# Minibinder design against a Corynebacterium GyrI-like protein

The binder covers a patch of the Corynebacterium GyrI-like small molecule binding domain-containing protein where helices, strands and a loop bring hydrophobic side chains together with polar and acidic ones. All structures and effects on binding here are computational predictions, not measurements.

Target: MASFDRVTVPAHTAILVRDTVSPTEMAALTGQALPNLREFLISTGAEPGAARAYILSEPHGTFDVGVGFVVDEQDLPLVEPFAGDTGDDRVELAHFDAMTALVHRHTGPRTELSGAWREFAAEAEAAGEPLGAGSFEELVSDTVTDLYLHLR

Starting binder, 64 residues: SLREYGREIERLMLEKKREFLKALRAFLRDNSPENKRAFYKGFNEFSEVYAIYAETQAELEALQ

Here is the predicted structure of the unmutated complex.
């Protein structure tokens, strides 16, 4: 049974690998890209922040995602020179305005996340929450993932 | 002239950035020794040219 809290997600910037993926490709992108993207950030001198996977469009078979790390404002000058979007190579610094979200902490293997998302969304809708577009997961550890649903 | 040099260093910087992003993308998709070496090579080459580019831009701004 999914429980959730209401939170404010502060404005922030993340360095993201952008791609268009199916649900099954999402896990592979996260597992393959995050360790190497972390190595890249450390190479710039930045300290990687929270590890996140953003769902940036409504899914219609595939959806737009961004996988990466929150970058603290003081580290942005170290990272900015290396970011770019040439159409073929989509590594970008993305800014997110502050927003209200629901958060649910899932404890368990990452194979359970599909079900956890479904239950979380269903509970939020049953509670009458004004769900907006988009969501993200924050990978706290191998077994703890915080799921965020944006509110309008 | 400094302006001619600035145009050339900007061209090179953009070329090295493009090469770096390609190497980074390959590294993010496949953590092979070859891709890791290419990533560090691209990272170091871009960093080097970018530093020169940034210094040159500061000098050009100082002329204005």

Two binder helices meet the target, with binder F20 and F43 resting against target F40 and F82. Each variant is compared with the parent, the best design up to that point. Replacements are always in the binder.

Variant 1. The binder receives K17R+F20L+L28M+F43Y, and the predicted outcome is a steep decline. No reliable pose emerges. The replacements disturb K17's hydrogen bonds to the target backbone, L28's packing and both rings on target F40 and F82, so blame cannot be assigned.

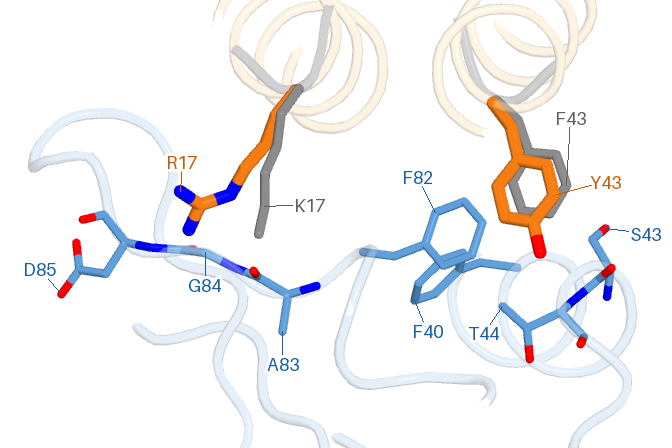
F43Y and K17R overlaid on the parent's pose near target F40, F82 and A83, with old side chains gray, new ones orange and target residues blue. In every panel, a dashed line is a polar contact in that particular model; some don't hold up in repeat predictions, and the text doesn't count them.

Variant 2. L24F is computed to be equivalent to the parent. The ring keeps leucine's contacts with target F40 and V91 and also reaches L37, while binder L21 loses target D89. There seems to be room for a larger hydrophobe, but the parent stays.

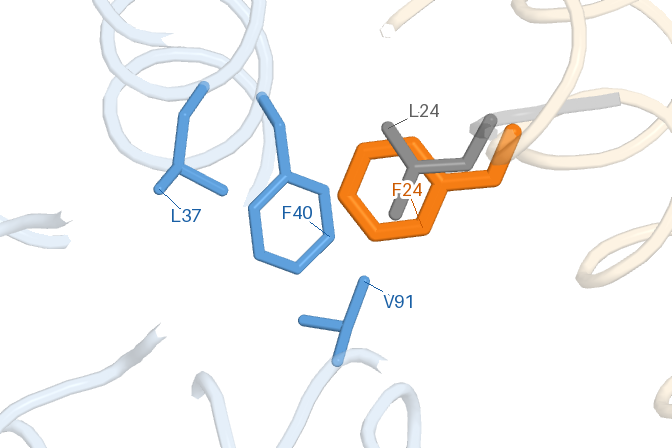
L24F with target L37, F40 and V91.

Variant 3. If K17M+L24I+S47T+Y50L is tested, it should come out far behind the parent. The complex cannot be placed with confidence. Methionine lacks the amine that bonds to the backbone of target P81 and A83, and Y50L takes a ring off P81; either might contribute.

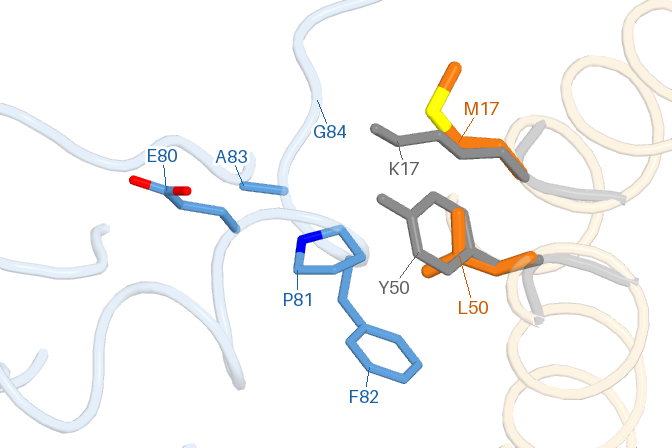
K17M and Y50L overlaid on the parent's pose near target P81, F82 and A83.

Variant 4. With F39L in place, predicted binding rises. Leucine sits against target F40 as phenylalanine did. Nearby, binder K17 gains target F82, L21 moves from target G84 and D89 to T86 and V91, and L24 loses V91. This resettling may account for the gain, and the variant becomes the parent.

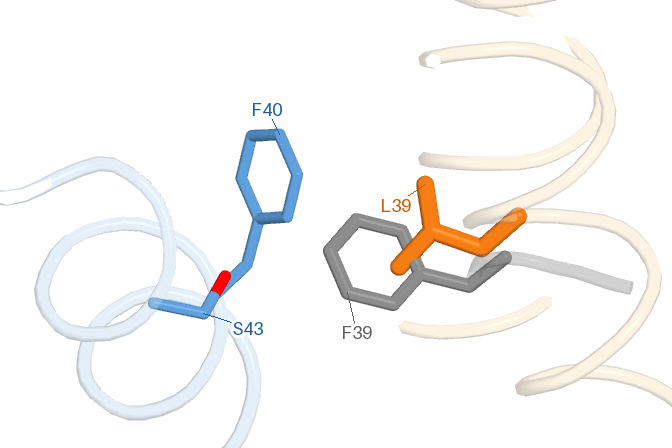
F39L with target F40 and S43.

Variant 5. As a result of K17M+L21K+R29Y+K36N, much predicted affinity is lost. The pose becomes uncertain. K17's hydrogen-bonding amine and K36's salt bridge to target E39 are both removed, and a charge replaces the leucine against target V91.

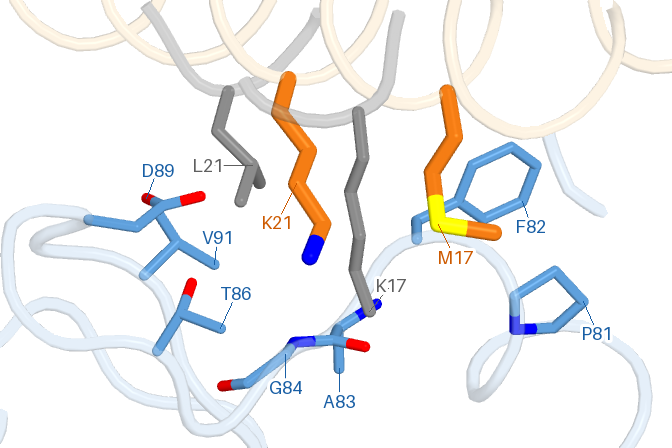
L21K and K17M near target P81, A83, T86 and V91.

Variant 6. Taken alone, L28S may well bind far less tightly than the parent, according to the prediction. Leucine lies against target V17, A33, N36 and L37, and with serine no dependable pose remains. A small polar side chain probably leaves this largely hydrophobic hollow unfilled.

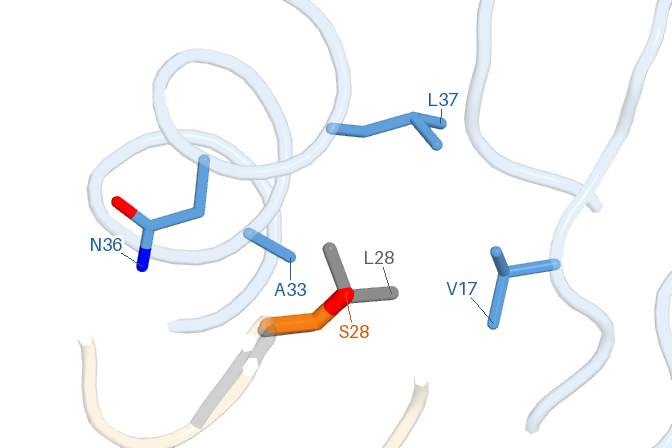
L28S overlaid on the parent's pose near target V17, A33, N36 and L37.

Variant 7. The replacements are K17H+R29N+K36N+F46I, and modelled binding declines sharply. The binder finds no settled position. Histidine is shorter than the lysine reaching the target backbone, isoleucine replaces the ring on target P81 and F82, and the charge facing target E39 is gone. Their effects cannot be separated.

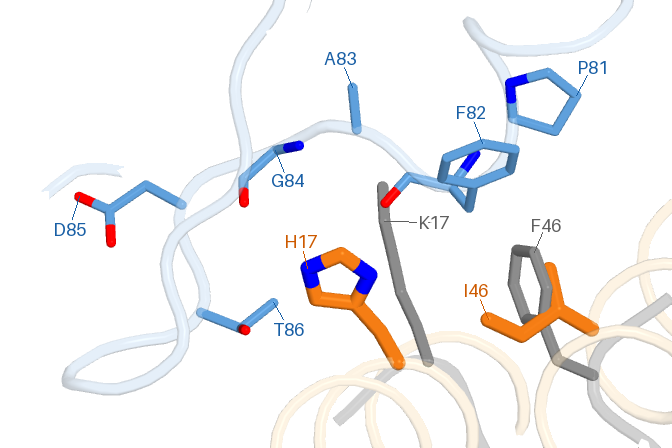
K17H and F46I overlaid on the parent's pose near target P81, F82 and A83.

Variant 8. Against the parent, M13K+L39F is predicted to be better, and it is carried forward. The restored F39 again meets target F40, binder L21 returns to target G84 and D89, and K17 gains a salt bridge to target D85. Only M13K now distinguishes this design from the start, which points to the lysine as helpful. It has no steady target contact, so contacts do not explain how.

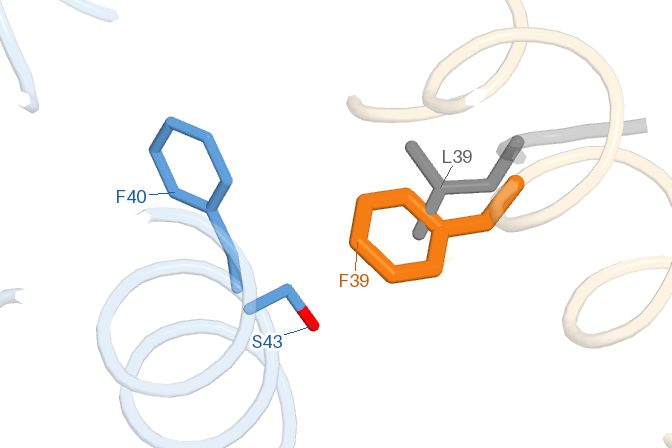
L39F with target F40 and S43.

Variant 9. F20L+R25M+L28I+F39M should finish well behind the parent. A pose survives, but binder L20 holds only target F82, having lost F40. M25 trades arginine's salt bridge and backbone hydrogen bond at target D89 for contact with V17. I28 shifts from target V17 toward A33, while M39 keeps F40. Thinner packing and the lost charge pair are plausible causes.

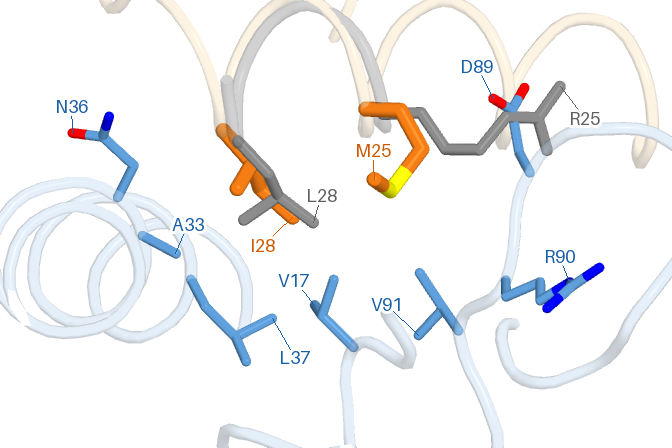
L28I and R25M with target V17, A33, L37 and D89.

Variant 10. With K17R+L24A+F27Y+R29Y, expected binding falls a long way. No convincing pose is found. Alanine gives up most of the bulk against target F40 and V91, and the side chains facing target D85 and N36 change too, leaving the cause unresolved.

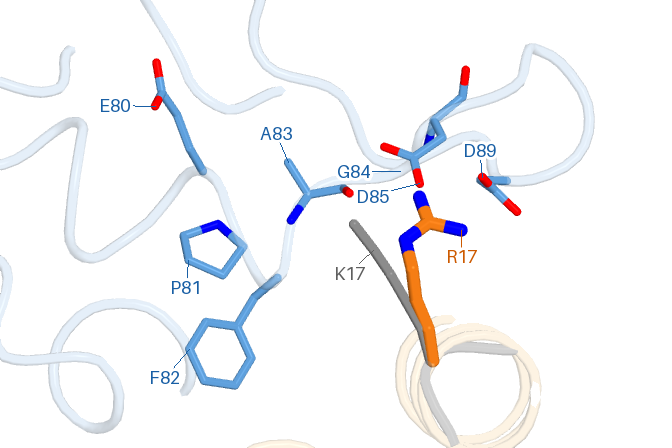
K17R overlaid on the parent's pose near target P81, A83 and D85.

Variant 11. K36N costs a large share of the predicted affinity. Lysine forms a salt bridge with target E39, which the shorter, neutral asparagine cannot make, and the pose is no longer reliable. This suggests the charge pair is an anchor, and that K36N could by itself account for variants 5 and 7.

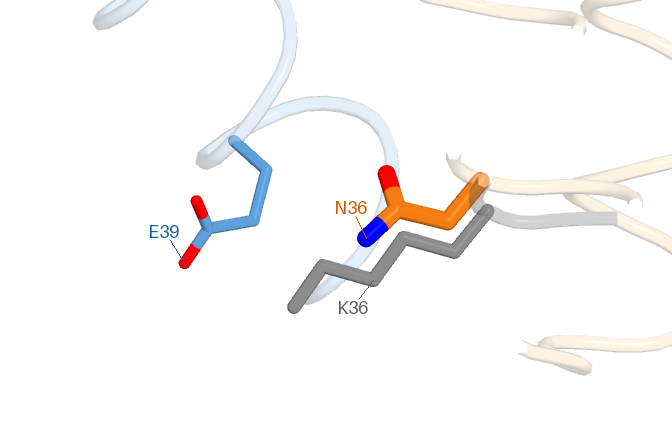
K36N with target E39.

Variant 12. The F27N+S47P variant is expected to bind far less tightly than the parent. Its placement is unresolved. F27N removes the ring against target N36. Binder S47 only grazes target F82, but proline there could kink the second helix.

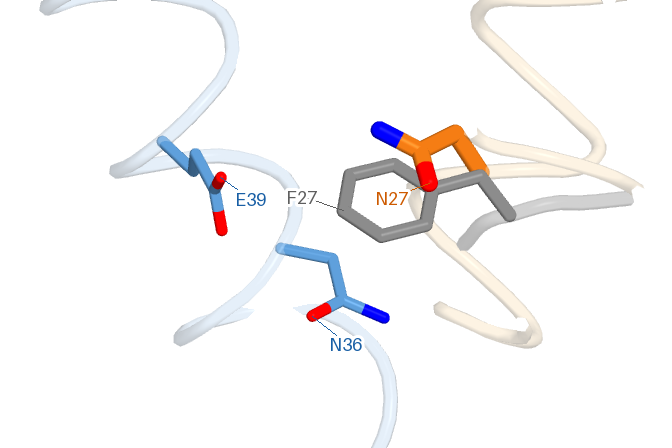
F27N overlaid on the parent's pose near target N36 and E39.

Variant 13. The binder is given R25L+L28E+R29V+Y50F, and the computed result is a large decline. There is no trustworthy pose. Glutamate puts a charge beside target V17 and L37, an unlikely fit given variant 6, and L25 cannot pair with target D89.

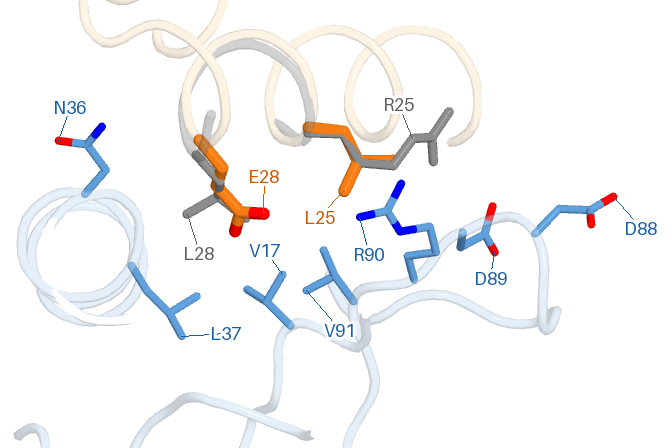
L28E and R25L overlaid on the parent's pose near target V17, L37 and D89.

Variant 14. L24F, now on the parent carrying K13, is predicted to be equivalent. The ring again adds target L37 to F40 and V91, but binder R25 loses its hydrogen bond to the backbone of target D89. The two effects may cancel, and the parent is kept.

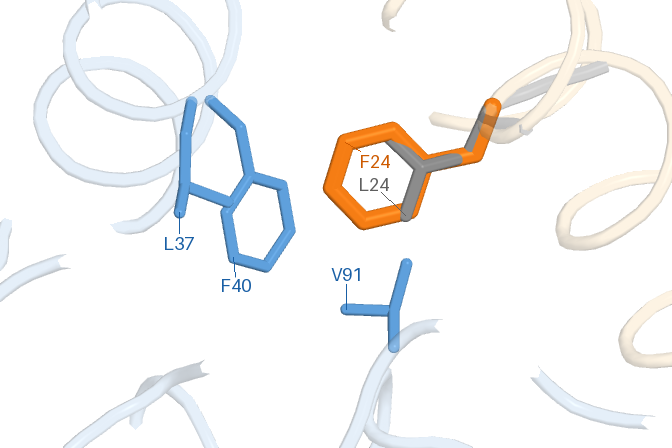
L24F with target L37, F40 and V91.

Variant 15. If L21M+L24F is tested, it should come out level with the parent. The longer methionine keeps target G84 and D89 and extends to V91, while F24 and R25 behave as in variant 14. The extra packing brings no evident benefit, and the parent is unchanged.

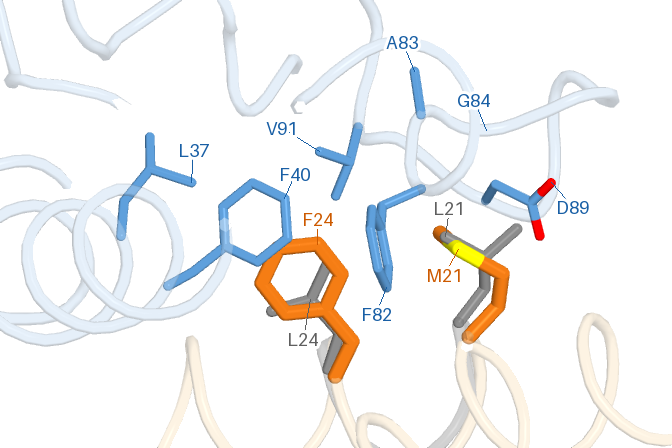
L21M and L24F with target L37, F40, G84, D89 and V91.

Variant 16. With L21M+L24F+K36R+A58R in place, predicted binding rises, giving a new parent. M21 and F24 pack as in variant 15, so the difference lies with one or both arginines. R36 keeps the salt bridge to target E39, and R58 has no lasting target contact. Binder F27 now touches target E39, and binder N31 and Y40 gain hydrogen bonds to target N36 and S43, respectively. This fuller polar network may explain the gain.

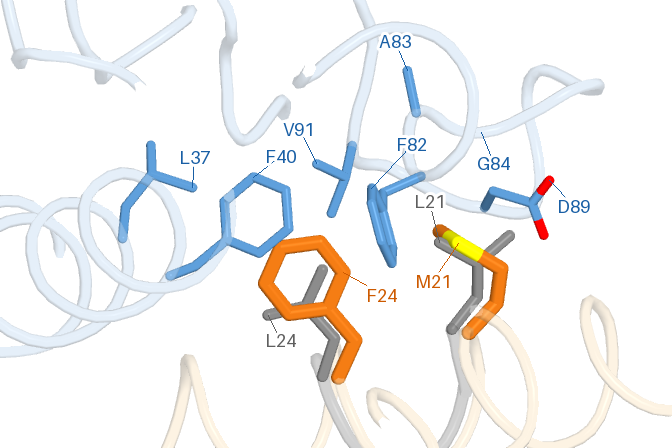
L21M and L24F with target L37, F40, D89 and V91.

Variant 17. F27T brings a heavy loss of modelled affinity. Phenylalanine lies across target N36 and E39, with a backbone hydrogen bond to N36, and threonine yields no credible pose. It probably covers too little of that surface, and its branched side chain suits a helix less well.

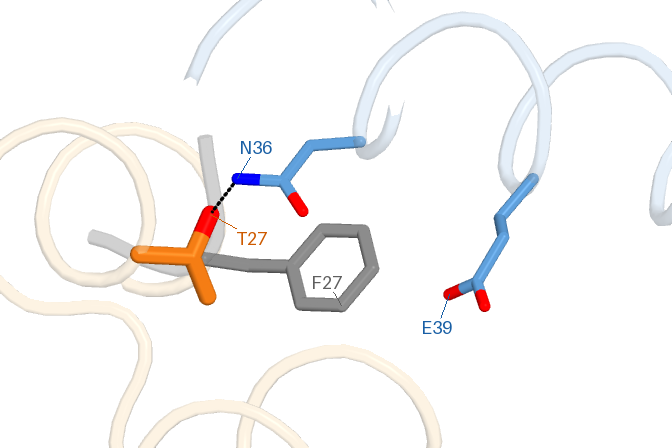
F27T with target N36 and E39.

The best design overall is variant 16, which differs from the start by M13K+L21M+L24F+K36R+A58R. It has a confidently modelled interface and is predicted to bind far better than the starting binder.

Final binder: SLREYGREIERLKLEKKREFMKAFRAFLRDNSPENRRAFYKGFNEFSEVYAIYAETQRELEALQ

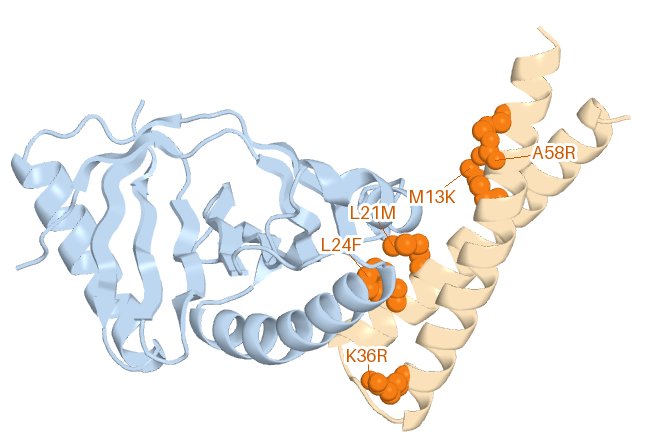
The final complex, with the target pale blue, the binder pale orange and side chains that differ from the start as orange spheres.

The predictions favor a hydrophobic center over target F40 and F82, supplied by binder F20, F43 and F46, with Y50 on target P81. Binder positions 24 and 39 accept leucine or phenylalanine, and position 21 leucine or methionine. Single replacements give the clearest support for leucine at 28, against target V17 and L37, phenylalanine at 27, across target N36 and E39, and lysine or arginine at 36, paired with target E39.

Around that center, the favored designs keep binder K17 at target P81, A83 and D85, and R25 at target D89, although neither is tested alone. They also carry K13 and R58 outside the direct interface, for reasons the contacts leave open. The predictions argue against small polar side chains at binder positions 27 and 28 and against removing the positive charge at 36.